# Designing a Minibinder Against the Chemotaxis Protein CheW

## The site and the starting design

The target is CheW from Moritella, a member of the adaptor family that links bacterial chemoreceptors to the kinase CheA. Every structure and every outcome described here is computed; none has been measured in the laboratory.

Target sequence: MEYSMLADIDTGEQSSQFLTFIMADEEYGVEILDVQEIRGWEPCTEIPNMPQYVKGGINLRGTIVPIVDLRQKFGFNNIKYITTTVVIVVKVLVEDKSKTMGLVVDAVSDVHTIAHSDINLPPQLGLDTGPRVIRGLVSIRDKMVVLLSSSLLLDLNQFQNIEQINEHKTQQPMATND

Starting binder, 75 residues: PTAAELVRAGRRVYRRLLASTDDDEQDRLLEEQLEILDEIKDIYLRTGDPGVLAGYLEIFKNRIAAIHKIQASRQ

A model of the two together, with the target as the first chain:
Amino acid sequence: MEYSMLADIDTGEQSSQFLTFIMADEEYGVEILDVQEIRGWEPCTEIPNMPQYVKGGINLRGTIVPIVDLRQKFGFNNIKYITTTVVIVVKVLVEDKSKTMGLVVDAVSDVHTIAHSDINLPPQLGLDTGPRVIRGLVSIRDKMVVLLSSSLLLDLNQFQNIEQINEHKTQQPMATND
Amino acid sequence: PTAAELVRAGRRVYRRLLASTDDDEQDRLLEEQLEILDEIKDIYLRTGDPGVLAGYLEIFKNRIAAIHKIQASRQ
Repeated sequence: MEYSMLADIDTGEQSSQFLTFIMADEEYGVEILDVQEIRGWEPCTEIPNMPQYVKGGINLRGTIVPIVDLRQKFGFNNIKYITTTVVIVVKVLVEDKSKTMGLVVDAVSDVHTIAHSDINLPPQLGLDTGPRVIRGLVSIRDKMVVLLSSSLLLDLNQFQNIEQINEHKTQQPMATND
Repeated sequence: PTAAELVRAGRRVYRRLLASTDDDEQDRLLEEQLEILDEIKDIYLRTGDPGVLAGYLEIFKNRIAAIHKIQASRQ
């Protein structure tokens, strides 16, 4: 018989809230507290010499934010930019630096509170291939949801050029732009 | 403003979004809603108050519903 202590330890630190979204008819999620905003897709300024899945950048309060088509990054082929297409702007702290990225997805879905004990570790398939950003899998109403790590999505190795641009601006400040 | 006042303001913005058919008004209301969400989130990050988090989640879900409605109407 399982001890009912879980009801007594039901604190926020044992669960997290996720914003879920759709790509290729599958449901994905990121921690909602990492989400800075949700906006409709709009074409953005191209950044030269970036992978195709980097659709460009926007100037968000003085910081250039890369807009990444997550569907392209995950290798999906049915990429459309239509009225339901959204950008989820995610912001995290990495090594005491704030990093922000926009994720283009097919649609926003819902918000769920997920107990950490309900998150299953991803299978160890193709660790040398595919995206290494999966935090885990969870079943919500008999549907599998793929939970992503916001910090791994913003991995420095994938966006070093954009970070160098933002760091260059900081080291050579535009002081006349007050 | 308190978190409770911000949540009430967010509910008012949501009701106006549901009633609006003007694209410019909808865009302005969505921006106001985002500002409210940011303020509630800041209070939660300072206080850790579960009631503030619950309010934040309510207004965030309202925003998702408003975006869906607007997208459907602008096809």

The site poses a mixed chemical problem. Its nonpolar part includes the target's Leu19, Ile32, Leu33, Val35, Ile38, Val108 and Val111. Around these lie charged residues, Glu37, Arg61 and Asp110, and stretches of backbone that can hydrogen bond. A binder has to cover greasy surface while also satisfying polar groups.

The starting design meets the site with two helices. From helix 2 come Leu34, Lys41 and Tyr44; helix 3 supplies a longer row running from Leu57 to Gln71. Each variant below is built on the best design so far and compared with it.

## Phe60 and its nonpolar surroundings

The first variant has glutamate in place of Leu34, serine in place of Phe60 and glutamate in place of Gln71. Leu34 rests on the target's Glu37, and Phe60 covers Leu19, Ile32, Val35 and Ile38. Gln71 hydrogen bonds to the backbone of Thr83 and touches Thr84. The interaction between the target and this variant is predicted to suffer badly, so the starting design stays the best. The model cannot place the variant reliably, so its new contacts are unknown. One plausible factor is repulsion between Glu34 and the target's Glu37, though the three swaps are not separated.

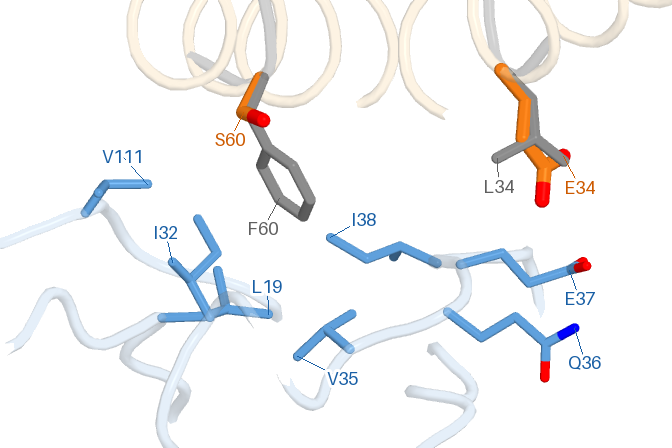
Close-up of serine in place of Phe60 and glutamate in place of Leu34, laid onto the earlier design's pose, with the old side chains gray, the new ones orange and target residues including Leu19, Ile32, Val35, Glu37 and Ile38 blue. Each close-up shows one of several predicted models, with close polar atoms joined by dashes; some don't hold up in repeat predictions, and the text doesn't count them.

The next variant has tyrosine in place of Leu57, phenylalanine in place of Ile67 and glutamine in place of Arg74. Leu57 sits against the target's Gln17 and Ile32, and Ile67 against Ile38; Arg74 has no steady contact. The variant is thought to leave this binder less able to bind the target, a plain loss, and it is dropped. Again no trustworthy pose emerges. The two aromatic rings may simply be too large for places that hold leucine and isoleucine.

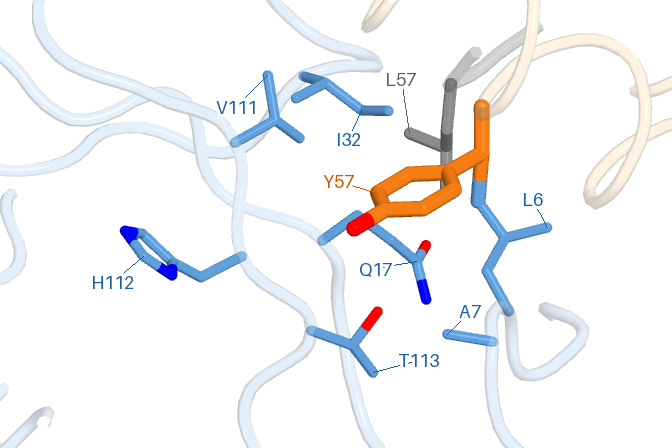
Close-up of tyrosine in place of Leu57, with target residues including Gln17, Ile32 and Val111.

The following variant puts isoleucine in place of Phe60, phenylalanine in place of Arg63 and serine in place of His68. Arg63 hydrogen bonds through its side chain to the backbone of the target's Ile38, and His68 does the same to Val108, which it also touches. If these swaps are applied together, binding is predicted to go down sharply, and the starting design is kept. The new contacts cannot be read with any confidence. Phenylalanine has no side-chain group to replace Arg63's hydrogen bond, which probably contributes.

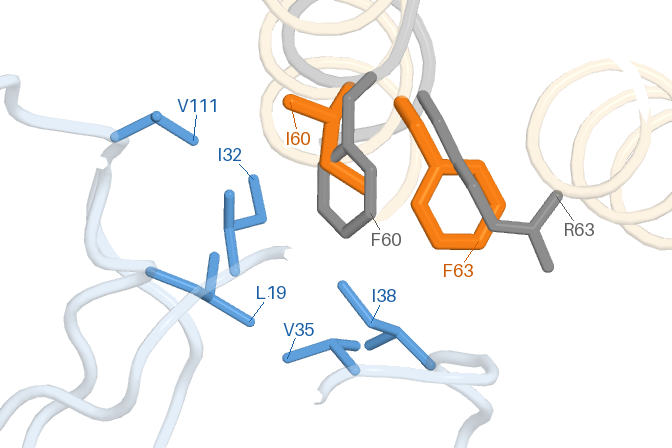
Close-up of isoleucine in place of Phe60 and phenylalanine in place of Arg63, with the target's Leu19, Ile32, Val35, Ile38 and Val111.

Another variant combines asparagine in place of Leu34, phenylalanine in place of Leu53 and lysine in place of Phe60. Leu34 and Phe60 hold the contacts already described, while Leu53 only grazes the target's Gln17 and Leu33. This variant shows much poorer predicted binding and is set aside. Its placement on the target is uncertain. Lysine would bring a charge into the nonpolar surroundings of Phe60, a likely but unisolated cause.

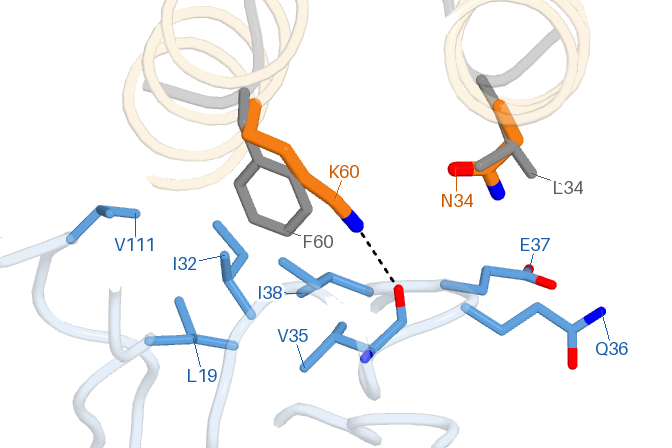
Close-up of lysine in place of Phe60 and asparagine in place of Leu34, with target residues including Leu19, Ile32, Val35, Glu37 and Ile38.

## Polar and nonpolar contacts along the two helices

Here the variant has threonine in place of Lys41, methionine in place of His68 and histidine in place of Gln71. Lys41 lies on the target's Leu33 and hydrogen bonds to the backbone of Leu33 and Val35. His68 and Gln71 each hydrogen bond to backbone as well. The interaction between the target and this variant is predicted to suffer heavily, so nothing is carried forward. No dependable pose is available. Methionine cannot replace the hydrogen bond of His68, and threonine is shorter than lysine; either could matter.

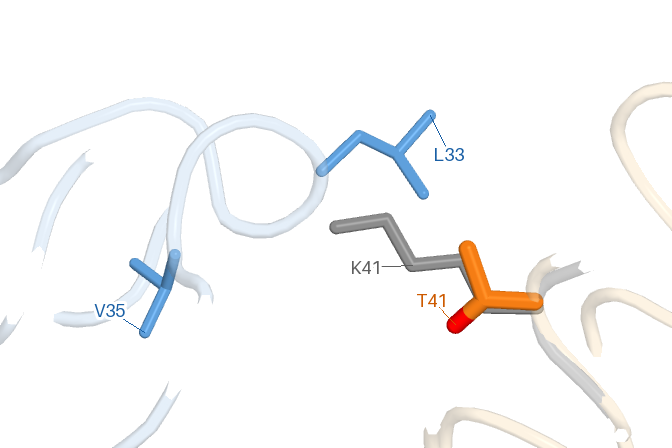
Close-up of threonine in place of Lys41, laid onto the earlier design's pose, with the target's Leu33 and Val35.

Next come valine in place of Phe60, isoleucine in place of Lys61 and glutamate in place of Gln71. Lys61 rests against the target's Val111; Phe60 and Gln71 are as before. This variant is thought to leave the binder far less able to bind the target, and the starting design remains the reference. The predicted complex is too uncertain to show new contacts. Valine is nonpolar but much smaller than phenylalanine, so it may cover less of the surface.

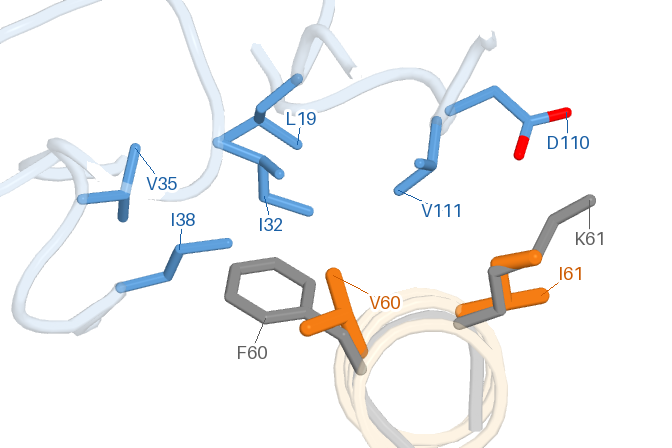
Close-up of valine in place of Phe60 and isoleucine in place of Lys61, laid onto the earlier design's pose, with target residues including Leu19, Ile32, Val35, Ile38 and Val111.

The variant that follows has methionine in place of Leu34, glutamate in place of Ile64 and glutamine in place of Ile67. Ile64 touches the target's Val108 and Asp110, and Ile67 touches Ile38. If these swaps are made, binding is expected to go down by a large margin; they are discarded. The contacts are again unresolved. Glutamate at position 64 would place a negative charge near Asp110, a probable penalty.

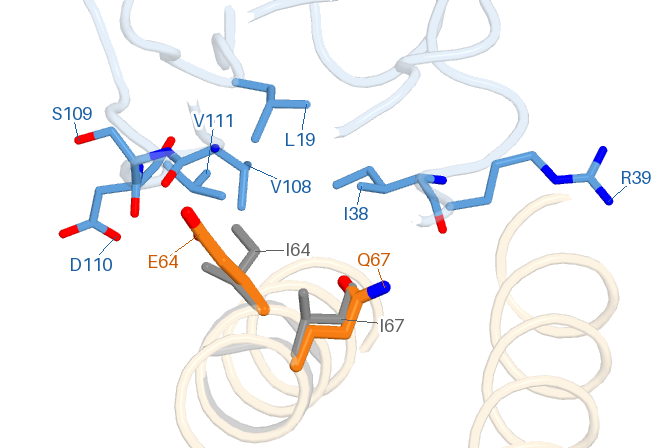
Close-up of glutamate in place of Ile64 and glutamine in place of Ile67, laid onto the earlier design's pose, with target residues including Ile38, Val108 and Asp110.

In the next variant, serine stands in place of Leu57, tyrosine in place of Phe60 and serine in place of Gln71. The old residues touch Gln17 and Ile32, the nonpolar group around Ile38, and Thr83 with Thr84, respectively. The variant shows much poorer predicted binding, so the best design so far is unchanged. The model does not settle on a pose. Serine is too small and polar to replace Leu57's nonpolar contact, which may explain part of the loss.

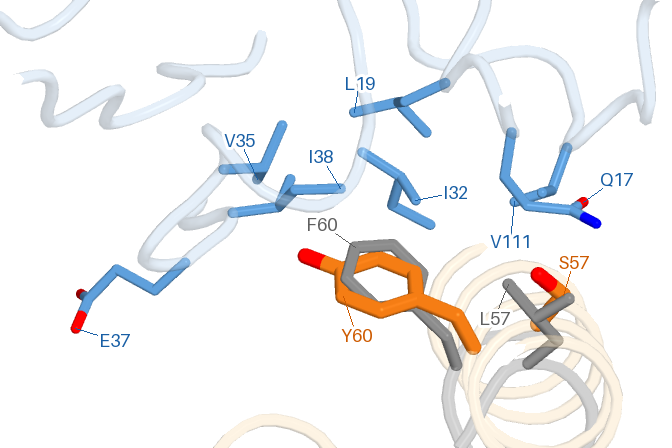
Close-up of tyrosine in place of Phe60 and serine in place of Leu57, with target residues including Gln17, Leu19, Ile32, Val35 and Ile38.

Tyrosine in place of Phe60 appears again, now with histidine in place of Leu53 and phenylalanine in place of His68. Leu53 makes only slight contact, whereas His68 hydrogen bonds to the backbone of the target's Val108. The interaction between the target and this variant is predicted to suffer severely, and the swaps are not kept. New contacts cannot be assigned. Tyrosine adds a polar hydroxyl where Phe60 meets nonpolar residues, a possible reason in both variants that carry it.

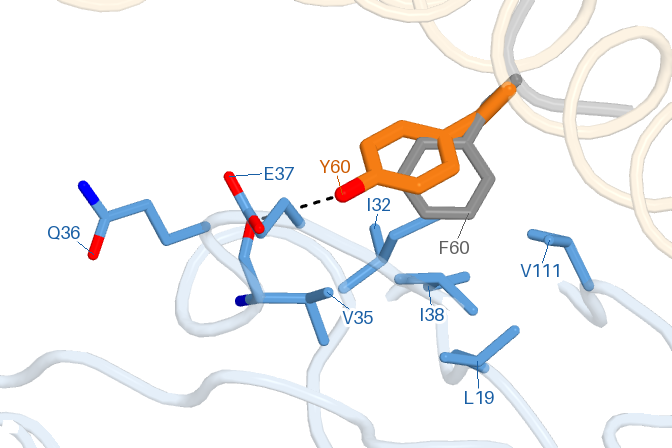
Close-up of tyrosine in place of Phe60, with target residues including Leu19, Ile32, Val35 and Ile38.

## Basic side chains at positions 61 and 68

This variant has alanine in place of Ile43, arginine in place of Lys61 and lysine in place of His68. Ile43 has no steady contact, Lys61 rests on the target's Val111, and His68 touches Val108 and hydrogen bonds to its backbone. The variant is thought to leave this binder better able to bind the target, a plain gain, so all three swaps are carried forward. Arg61 keeps its contact with Val111 and adds a hydrogen bond to that residue's backbone. Lys68 still touches Val108 but hydrogen bonds to the backbone of Ser109, and the binder's Gln71 gains a hydrogen bond to the backbone of Thr85. The added polar contacts probably help; Ala43 still touches nothing steadily.

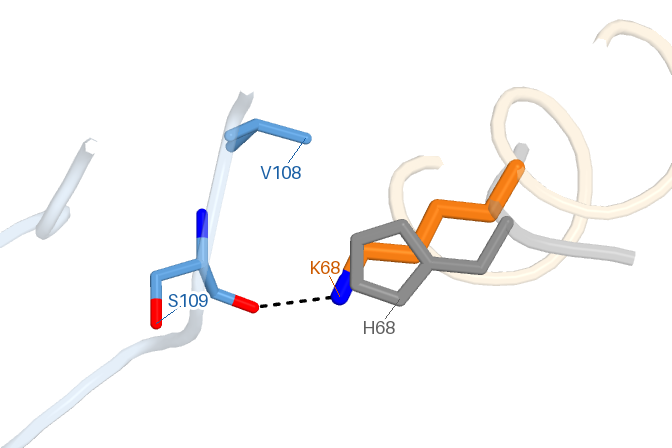
Close-up of lysine in place of His68, with the target's Val108 and Ser109.

From this new best design, the next variant has glutamine in place of Glu35, glutamate in place of Asp38 and arginine in place of Lys68. Glu35 lacks a steady contact, Asp38 forms a salt bridge with the target's Arg61, and Lys68 holds Val108 and Ser109. If these swaps are applied, binding is predicted to go down sharply, and they are rejected. The pose is not reliable. Charge is preserved at positions 38 and 68, so the known contacts do not explain so large a drop.

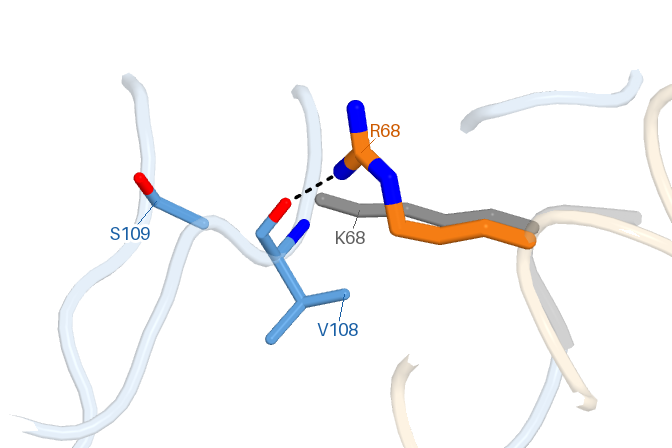
Close-up of arginine in place of Lys68, with the target's Val108 and Ser109.

## Helix 2 beside Arg61, and the neighbouring aromatics

Now leucine stands in place of Glu31, isoleucine in place of Leu34 and glutamine in place of Tyr56. Glu31 forms a salt bridge with the target's Arg61, Leu34 rests on Glu37, and Tyr56 lightly touches Ile32, Leu33 and Val35. The variant shows much poorer predicted binding and is not carried forward. Its contacts remain undetermined. Leucine cannot form the salt bridge made by Glu31, a likely contributor.

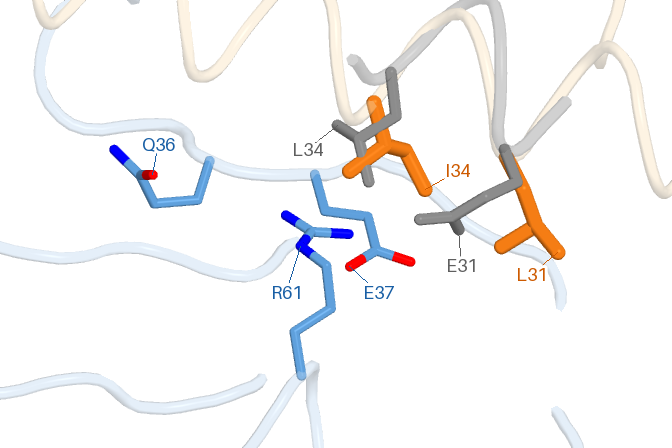
Close-up of isoleucine in place of Leu34 and leucine in place of Glu31, with the target's Gln36, Glu37 and Arg61.

The next variant has phenylalanine in place of Tyr44, tryptophan in place of Phe60 and valine in place of the binder's Arg61. Tyr44 sits on the target's Leu33, Phe60 on its usual nonpolar group, and Arg61 on Val111, with a hydrogen bond to the backbone there. The interaction between the target and this variant is predicted to suffer greatly, so the best design so far stands. No firm placement is found. Valine removes the positive charge at position 61, and tryptophan is bulkier than phenylalanine; either may count.

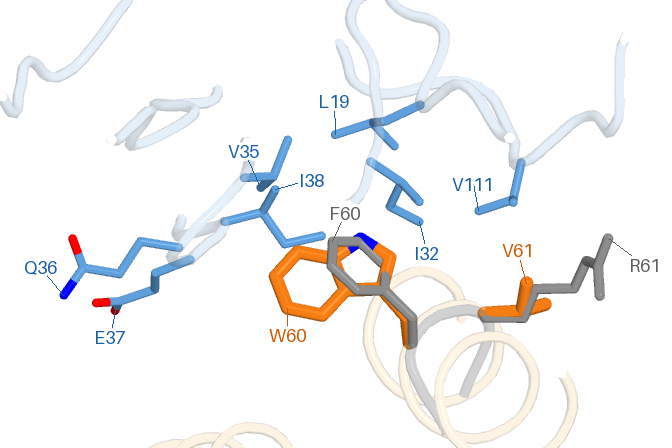
Close-up of tryptophan in place of Phe60 and valine in place of Arg61, laid onto the earlier design's pose, with target residues including Leu19, Ile32, Val35, Ile38 and Val111.

Another variant has tryptophan in place of Asp38, glutamate in place of Asp42 and phenylalanine in place of Tyr56. Asp38 holds the target's Arg61 by a salt bridge, Asp42 has no steady contact, and Tyr56 touches its neighbours only lightly. The variant is thought to leave this binder far better able to bind the target, and all three swaps are kept. Trp38 gives up the salt bridge but rests on Gln36 and Arg61 and hydrogen bonds to the backbone of Gln36. Phe56 settles against Ile32 and Leu33. The larger aromatic contact is the likeliest source of the gain, though the two aromatic swaps are not separated.

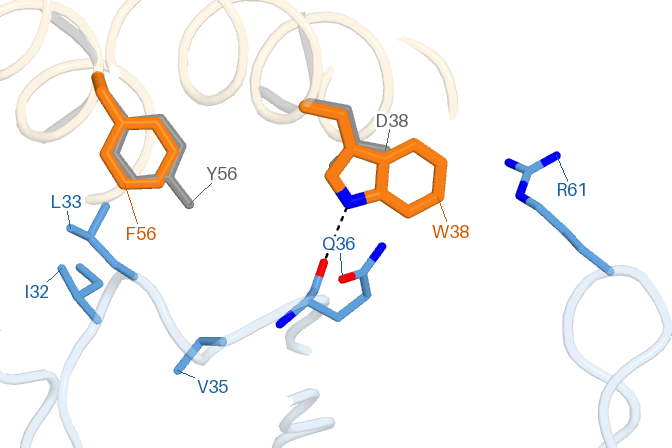
Close-up of tryptophan in place of Asp38 and phenylalanine in place of Tyr56, with the target's Ile32, Leu33, Val35, Gln36 and Arg61.

## Hydrogen bonds at positions 41 and 63

This variant has leucine in place of Lys41, phenylalanine in place of Arg63 and phenylalanine in place of Gln75. Lys41 and Arg63 hydrogen bond to the backbone of the target's Leu33 and Ile38, respectively, and Gln75 only brushes Thr83. If these swaps are made, binding is predicted to go down markedly, and none is retained. The resulting contacts are unclear. Neither leucine nor phenylalanine can make the lost side-chain hydrogen bonds, which fits the result.

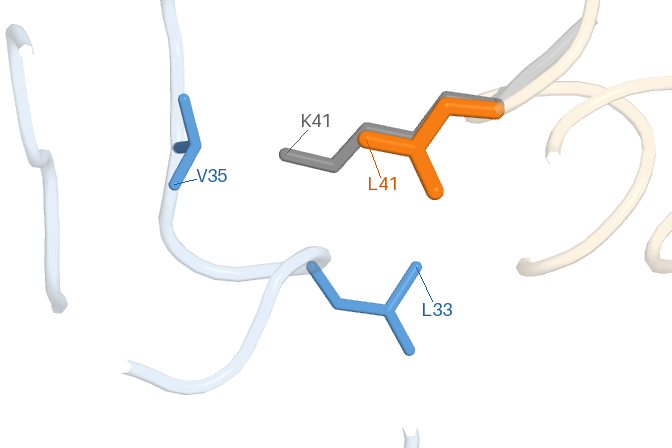
Close-up of leucine in place of Lys41, laid onto the earlier design's pose, with the target's Leu33 and Val35.

The variant after it has proline in place of Asp23, lysine in place of the binder's Arg61 and tyrosine in place of Arg63. Asp23 has no steady contact. Arg61 pairs with the target's Asp110, hydrogen bonds to the backbone of Val111 and rests on Val111, while Arg63 hydrogen bonds to the backbone of Ile38. The variant shows better predicted binding, a plain gain, and its swaps are carried forward. Lys61 keeps only the contact with Val111. Tyr63 retains the hydrogen bond to Ile38 and also rests against that residue, a likely benefit of joining a hydroxyl to an aromatic ring. Elsewhere, Glu31 now lies near the like-charged Glu37, and Gln71 loses its contact with the side of Thr83.

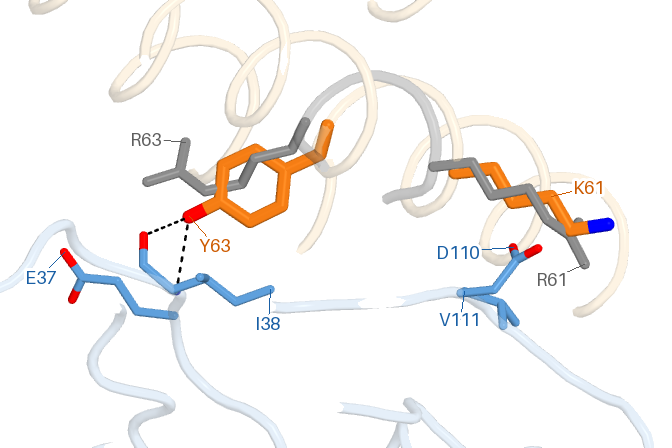
Close-up of tyrosine in place of Arg63 and lysine in place of Arg61, with the target's Glu37, Ile38, Asp110 and Val111.

## The best design overall

This last variant is the best design overall, predicted to bind far better than the start. It carries Pro23, Trp38, Glu42, Ala43, Phe56, Tyr63 and Lys68; position 61 is lysine again, as at the outset.

Final binder: PTAAELVRAGRRVYRRLLASTDPDEQDRLLEEQLEILWEIKEAYLRTGDPGVLAGFLEIFKNYIAAIKKIQASRQ

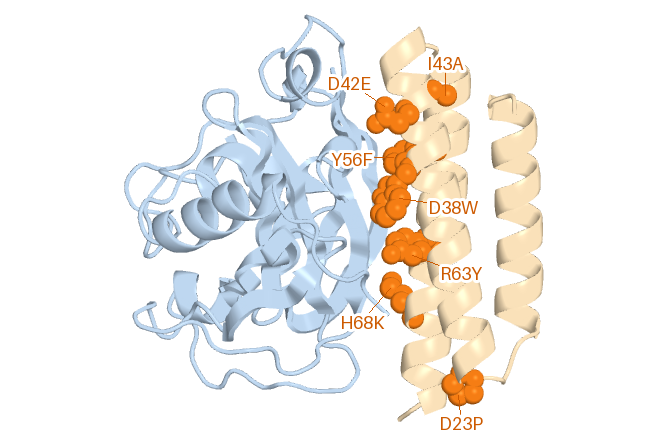
The whole final complex, with the target pale blue, the binder pale orange and the side chains that differ from the start shown as orange spheres.

## What this target wants from a binder

The predictions favor a nonpolar core with hydrogen-bonding side chains around it. Phe60 is central: serine, isoleucine, lysine, valine, tyrosine and tryptophan all appear there in losing variants, though never alone. Keeping phenylalanine is the safest reading. Leucine at 34 and 57 and isoleucine at 64 and 67 also look worth keeping, with acidic residues avoided at 34 and 64.

Position 38 favors tryptophan beside the target's Arg61, and position 56 favors phenylalanine, but their gains arrive together. Position 63 appears to want a side chain that both hydrogen bonds to the backbone of Ile38 and offers some nonpolar surface; tyrosine does this, while phenylalanine appears only in losing variants.

Lysine suits position 41, where threonine and leucine accompany losses, and position 68, where it reaches the backbone of Ser109. Position 61 favors a basic residue, arginine or lysine, over isoleucine or valine. Gln71 is best left alone, since glutamate, histidine and serine all coincide with losses. Because every variant combines three swaps, these preferences remain inferences until each swap is tested singly.